# A nanobody against a Rothia tetratricopeptide repeat protein

The surface covered by this nanobody (VHH) consisted of two helical stretches and their adjoining loops on a tetratricopeptide repeat protein from Rothia. It mixed hydrophobic leucines, isoleucines and a methionine with polar glutamines and asparagines. Nothing here was measured: structures and outcomes alike are computed predictions.

Target sequence, possibly a single domain: WSNITRDDDPAVYARAQLYLGIAYKKQGNLLQAINTWIKVHSDENPEAYARAQFNLGNTYNGLDMSKQAIEAWSKVRHDKDPKAYARAQFRLGIAYEKQGKQDQAIEAWSKVRHDKDPKAY

Starting nanobody: QVQLVESGGGLVQTGGSLRLSCAASGRDFSIAIMGWFRQAPGKEREFVSSIEWSSGSTFYANSVKGRFTISRDNAKNTVYLQMNSLKAEDTAVYYCAALAVVPDSYGEPVVYLYWGQGTQVTVSS

Predicted starting complex, target first:
Amino acid sequence: WSNITRDDDPAVYARAQLYLGIAYKKQGNLLQAINTWIKVHSDENPEAYARAQFNLGNTYNGLDMSKQAIEAWSKVRHDKDPKAYARAQFRLGIAYEKQGKQDQAIEAWSKVRHDKDPKAY
Amino acid sequence: QVQLVESGGGLVQTGGSLRLSCAASGRDFSIAIMGWFRQAPGKEREFVSSIEWSSGSTFYANSVKGRFTISRDNAKNTVYLQMNSLKAEDTAVYYCAALAVVPDSYGEPVVYLYWGQGTQVTVSS
């Protein structure tokens, strides 16, 4: 994956950066994971971008960066990746509940059921 | 904006030690992670080490584990890299990197990855 350049194929490059970032995070290398995912551009591969934003949100959340996590998860669009969208909405619900924003939490969780991949505790 | 200034690079003999420093400066920012990357001539920039600012949790590339130690001074917004048992393979430009939160023009916190200009480390036999 690291040998693919943007000039060779921007859509494949974006997908490769997504998977490289996932591998780095699995190793615990959060800084390199983030460095890799921020290189994924929406206009080159919207699906890869949605998944990268979801993973950035998870990583920011683990760093106790709640506002940045919410921002990243909010960039995940349903029409680009419905599965990533459902997972992002689930995470948003948890984050809003922790902030005491119960109505926003309920709204986010209600969106999860529509994608046929709801998360339960 | 955040500016990163590295220092402490130089020429050292094999087996020697160097300590790199990187100070972050700017207005109204907070650091989430700081770390080091390096780039040898003709090679891609590679990860060296990082430290999470709040927890102090560290991560090292396998090539430097046991020889390099990352640390931080939260009050000075400064990260350090103690490099011991240096090898010729450690010769590179070392870049400081920081994941930081800064306000946008509306005051909303935005995260960016900032880079220093780099400092040369040369290990000679």
């Amino acid at each position: 994956w690291s040998n693919i350049t943007r000039d060779d194929d921007p859509a494949v490059y974006a997908r490769a950066q997504l998977y490289l970032g996932i591998a780095y995070k699995k190793q615990g290398n959060l800084l390199q994971a983030i460095n890799t995912w921020i290189k994924v551009h929406s206009d080159e591969n919207p699906e890869a971008y949605a998944r990268a934003q979801f993973n950035l949100g998870n990583t920011y959340n683990g760093l106790d960066m709640s506002k940045q996590a919410i921002e990243a998860w909010s960039k995940v669009r349903h029409d680009k990746d419905p599965k990533a969208y459902a997972r992002a909405q689930f995470r948003l619900g948890i984050a809003y509940e922790k902030q005491g924003k119960q109505d926003q939490a309920i709204e986010a969780w209600s969106k999860v059921r529509h994608d046929k991949d709801p998360k339960a505790y | 904006q955040v500016q990163l200034v590295e220092s402490g690079g130089g020429l050292v003999q094999t087996g020697g030690s160097l300590r790199l420093s990187c100070a972050a400066s700017g207005r109204d920012f907070s650091i989430a992670i700081m770390g080091w990357f390096r780039q040898a001539p003709g090679k891609e920039r590679e990860f060296v080490s990082s430290i999470e600012w709040s927890s102090g949790s560290t991560f090292y590339a396998n090539s430097v584990k046991g020889r390099f130690t990352i640390s931080r001074d939260n009050a000075k917004n400064t990260v350090y890299l103690q490099m011991n048992s240096l090898k010729a393979e450690d010769t590179a430009v070392y870049y400081c990197a920081a994941l930081a939160v800064v306000p946008d023009s509306y005051g909303e916190p935005v995260v960016y990855l900032y880079w220093g200009q780099g400092t040369q480390v040369t290990v000679s036999s």

Numbering is sequential along each chain, rather than by an antibody scheme. Each round mutated the current lead, initially the starting nanobody, and was judged against it.

## The ends of the site: target Leu30, Gln68 and the Gly28 loop

Round 1 put valine in place of Ile33 in CDR1 and glutamate in place of Val101 in CDR3. Predicted affinity was much lower, and no reliable complex emerged. Ile33 had rested against target Leu30, Leu31 and Leu63, and Val101 against target Gln68. Valine may have underfilled the leucine patch, or glutamate may have been costly to shield from water.

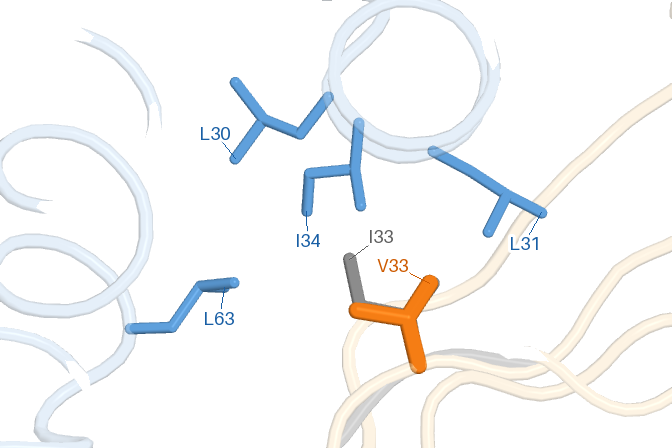
Valine in place of Ile33, overlaid on the earlier pose near target Leu30, Leu31, Ile34 and Leu63, with the old side chain gray, the new one orange and target residues blue. In every panel, a dashed line is a polar contact in that particular model; some don't hold up in repeat predictions, and the text doesn't count them.

Round 2 introduced serine in place of Gly35 and tyrosine in place of Val101. The predicted effect was strongly negative, with the binding position left uncertain. Gly35 had only grazed target Leu31, but even a small side chain there could cause crowding, as could a large ring beside target Gln68.

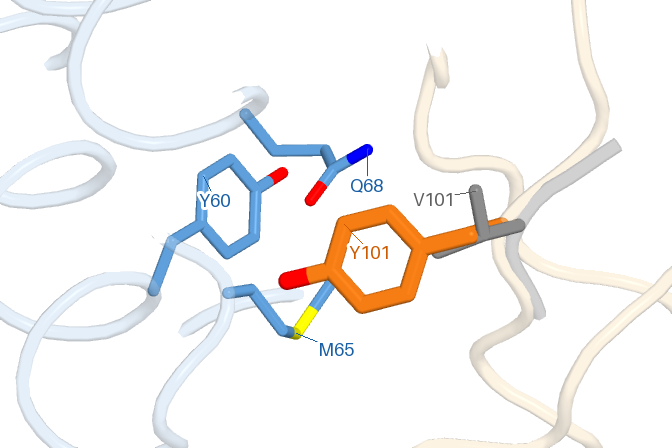
Tyrosine in place of Val101, overlaid on the earlier pose near target Tyr60, Met65 and Gln68.

With isoleucine in place of Phe59 and glutamate in place of Ala97, round 3 had far lower predicted affinity and no dependable model. Phe59, in CDR2, had covered target Gln27, Gly28 and Asn29. Glycine leaves backbone exposed, which a flat ring may cover better than a branched chain. Glutamate also brought charge to a position at the fringe of hydrophobic target Leu31.

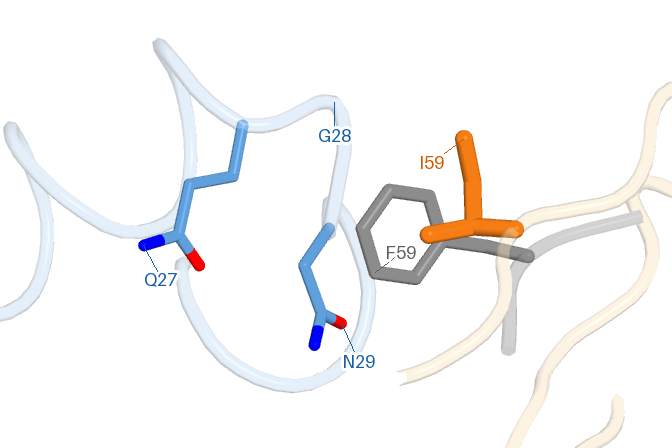
Isoleucine in place of Phe59, with target Gln27, Gly28 and Asn29.

Round 4 combined valine in place of Ala32 with serine in place of Phe59. Again the predicted effect was sharply negative, and the complex could not be placed with confidence. Ala32 had touched target Met65, and valine changed the shape offered there. Serine probably left much of the target's Gly28 loop uncovered.

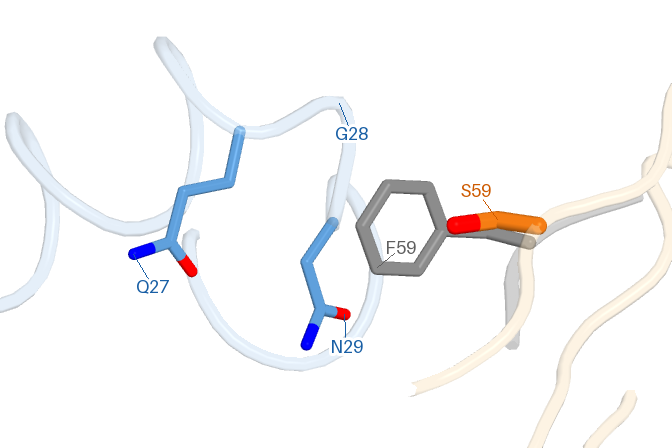
Serine in place of Phe59, with target Gln27, Gly28 and Asn29.

## The hydrophobic center: target Leu31, Tyr60 and Met65

Round 5 placed leucine in place of Ile33 and alanine in place of Val111. Predicted affinity was higher, and this design became the current lead. Leu33 retained the contacts with target Leu30, Leu31 and Leu63. Val111 had met target Tyr60, Met65 and Gln68, whereas Ala111 kept only Tyr60.

Meanwhile, the nanobody's Leu99 added target Tyr60 to its contacts with Ile34 and Met65. The smaller alanine may have let CDR3 settle closer, or leucine's different branching may have fitted the patch better. Neither mutation was tested alone, and both were carried forward.

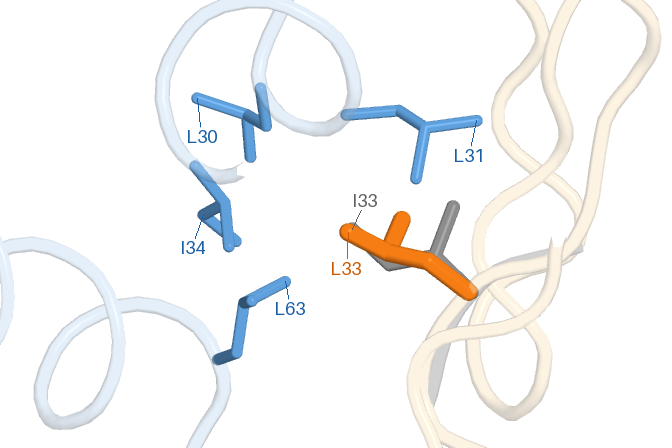
Leucine in place of Ile33, with target Leu30, Leu31, Ile34 and Leu63.

Aspartate in place of Leu33 and methionine in place of Leu99 followed in round 6. Predicted affinity fell far below the current lead's, and no trustworthy arrangement was found. A carboxylate among the target's leucines would give up water without gaining a polar partner. Methionine was the milder change, although more flexible than the leucine that had fitted against target Ile34, Tyr60 and Met65.

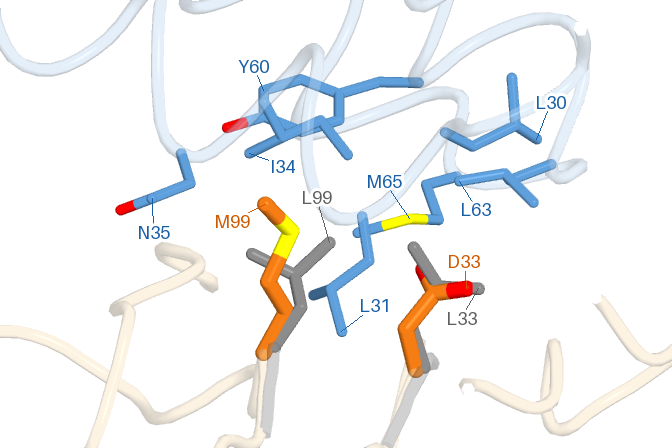
Methionine in place of Leu99 and aspartate in place of Leu33, overlaid on the earlier pose near target Leu30, Leu31, Ile34, Tyr60, Leu63 and Met65.

Round 7 tried tyrosine in place of Leu33 and leucine in place of Phe59, with a strongly negative predicted effect. Tyr33 still touched target Leu30 and Leu31 but lost Leu63, while Leu59 held only Asn29. The nanobody shifted, separating its Ala32 from target Met65, its Glu52 from Leu63 and its Leu99 from Tyr60. Tyrosine's bulk may have levered it away, though loss of the Phe59 ring could also have contributed.

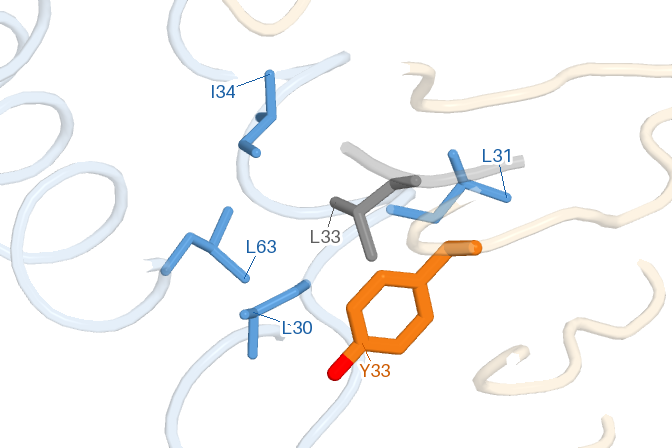
Tyrosine in place of Leu33, with target Leu30, Leu31, Ile34 and Leu63.

## CDR2 and CDR3 across the site

In round 8, threonine in place of Phe59 came with histidine in place of Val101. Predicted affinity was much lower. Thr59 hydrogen-bonded to the backbone of target Gly28 and touched Asn29, but no longer reached Gln27. His101 met target Met65 as well as Gln68.

Elsewhere, the nanobody's Phe37 gained target Asn35, and its Glu108 formed a salt bridge with target Lys67, a pairing present at the start but not steady in the current lead. Its Pro109 lost a backbone hydrogen bond to target Gln68. The new contacts apparently could not repay these losses, perhaps because exposed polar pairs must compete with water.

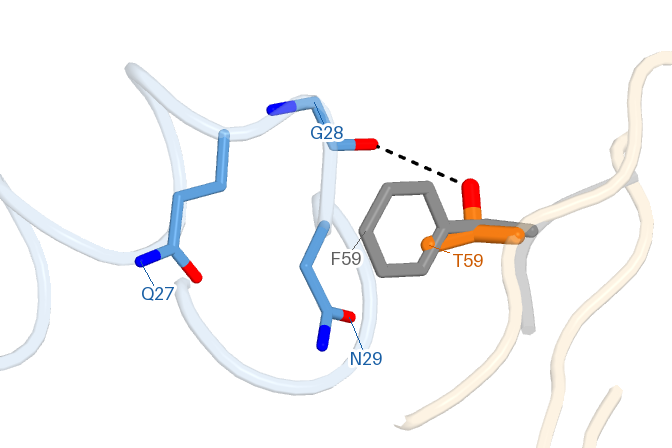
Threonine in place of Phe59, with target Gln27, Gly28 and Asn29.

Round 9 brought valine in place of Ser50 and tyrosine in place of Leu99. The predicted effect was heavily negative, and the docking was unresolved. Ser50 had lain against target Leu31, and Leu99 against target Ile34, Tyr60 and Met65. Both replacements were larger and may have overfilled spaces that were already snug.

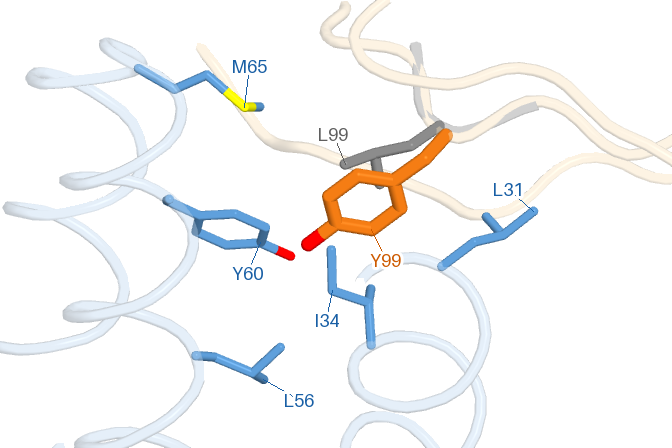
Tyrosine in place of Leu99, overlaid on the earlier pose near target Leu31, Ile34, Leu56, Tyr60 and Met65.

Glutamine in place of Phe59 and histidine in place of Val110 gave round 10 far lower predicted affinity, without a convincing complex. Val110 had merely brushed target Gln68, so its old contact explained little. Flexible, polar glutamine was plausibly a poor substitute for a rigid ring over the target's Gly28 loop.

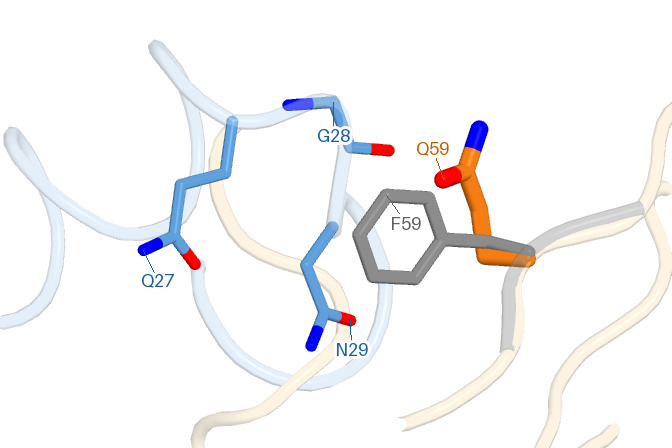
Glutamine in place of Phe59, overlaid on the earlier pose near target Gln27, Gly28 and Asn29.

Round 11 set glutamate in place of Pro109 and glycine in place of Ala111. Predicted affinity was lower. Glu109 preserved proline's contact with target Lys67 and its backbone hydrogen bond to Gln68, and added a salt bridge to Lys67. Gly111, however, lost target Tyr60 and only skimmed Met65 and Gln68. Removing a proline and adding a glycine both tend to loosen a loop, which, with the missing methyl group, may have outweighed the charge pair.

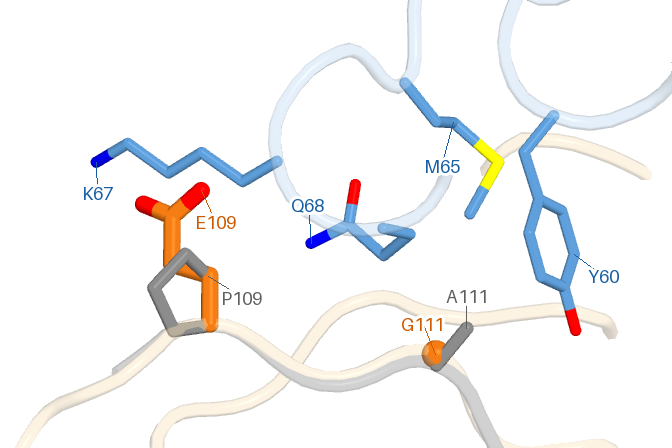
Glutamate in place of Pro109 and glycine in place of Ala111, with target Tyr60, Met65, Lys67 and Gln68.

## Around target Leu63 and Met65

Round 12 paired tyrosine in place of Leu33 with histidine in place of Phe59. The predicted effect was strongly negative, and the nanobody's placement was unreliable. Tyrosine may again have been too large for the target's leucine patch. Histidine kept a flat ring for the Gly28 loop, but a smaller, more polar one. Since both rounds with Tyr33 also replaced Phe59, the two effects could not be separated.

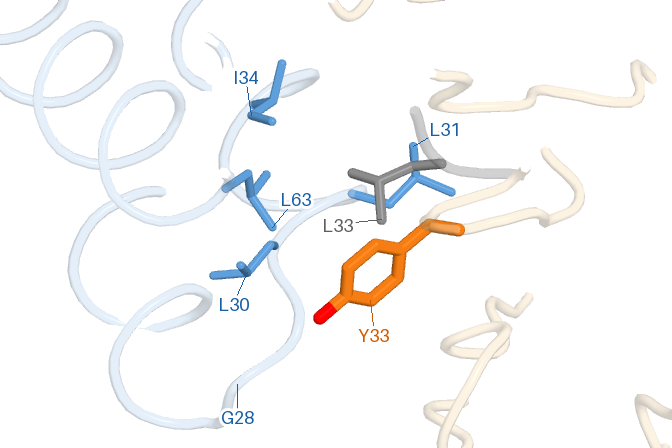
Tyrosine in place of Leu33, with target Gly28, Leu30, Leu31, Ile34 and Leu63.

For round 13, the mutations were valine in place of Gly35 and serine in place of Glu52. Predicted affinity dropped steeply, and modelling yielded no credible complex. As with serine earlier, there may have been no room for a side chain at position 35, near target Leu31. Glu52 had leaned against target Leu63, probably through its carbon stem, which serine is too short to replace.

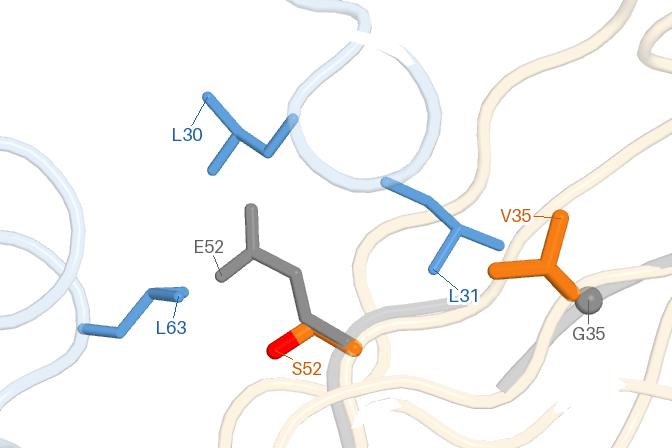
Serine in place of Glu52 and valine in place of Gly35, overlaid on the earlier pose near target Leu30, Leu31 and Leu63.

Round 14 used aspartate in place of Ser50 and asparagine in place of Leu99. The predicted effect was large and negative, with no well-defined binding position. Asparagine is close to leucine in size, but its polar amide probably suited target Ile34, Tyr60 and Met65 poorly. Aspartate likewise introduced charge where serine had met target Leu31.

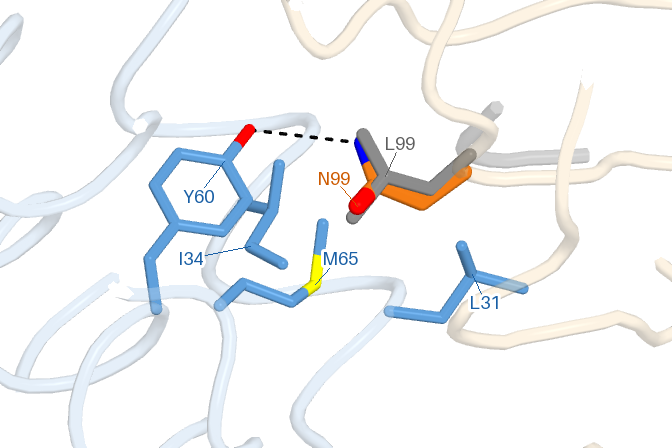
Asparagine in place of Leu99, with target Leu31, Ile34, Tyr60 and Met65.

Round 15 put lysine in place of Ala32 and arginine in place of Glu108. Predicted affinity was higher, making this the current lead. Lys32 touched target Met65, as alanine had. Its unbranched carbon chain could lie along methionine while its charge stayed in water. Neither glutamate nor arginine at position 108 held a steady target contact. The contacts did not explain the gain, and neither mutation could be credited alone.

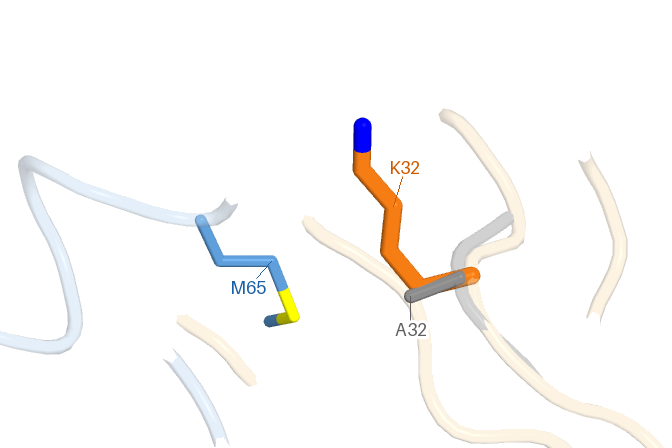
Lysine in place of Ala32, with target Met65.

## The whole interface

The round 15 design was the best overall, with a confidently modelled interface and much higher predicted affinity than the starting nanobody. It carried Lys32, Leu33, Arg108 and Ala111.

Final nanobody: QVQLVESGGGLVQTGGSLRLSCAASGRDFSIKLMGWFRQAPGKEREFVSSIEWSSGSTFYANSVKGRFTISRDNAKNTVYLQMNSLKAEDTAVYYCAALAVVPDSYGRPVAYLYWGQGTQVTVSS

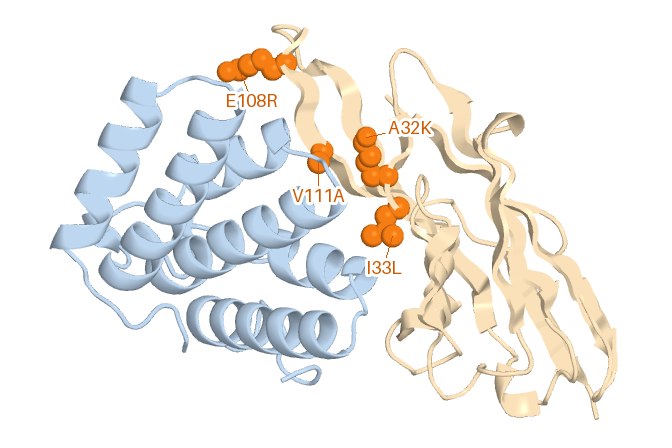
The final complex, with the target pale blue, the nanobody pale orange and side chains that differ from the start as orange spheres.

## What this target wants from a binder

The predictions favor a closely fitted hydrophobic center: binder Leu33 against target Leu30, Leu31 and Leu63, binder Leu99 against Ile34, Tyr60 and Met65, and a small Ala111 beside Tyr60. They also favor phenylalanine at binder position 59, over the Gly28 loop, and compact Val101 and rigid Pro109 near target Lys67 and Gln68. Long, charged side chains suit binder positions 32 and 108 when introduced together.

Around that center, the nanobody's framework residues Phe37 and Phe47 cover target Leu31 and Gln32, its Glu52 meets Leu63, and its Leu113 and Trp115 meet Asn35. Binder positions 35 and 50 appear best kept small.

Because mutations came in pairs, each preference is an inference. Taken together, the predictions argue against charge or extra bulk in the hydrophobic center, against replacing Phe59, and against trading a close fit for a new hydrogen bond or salt bridge.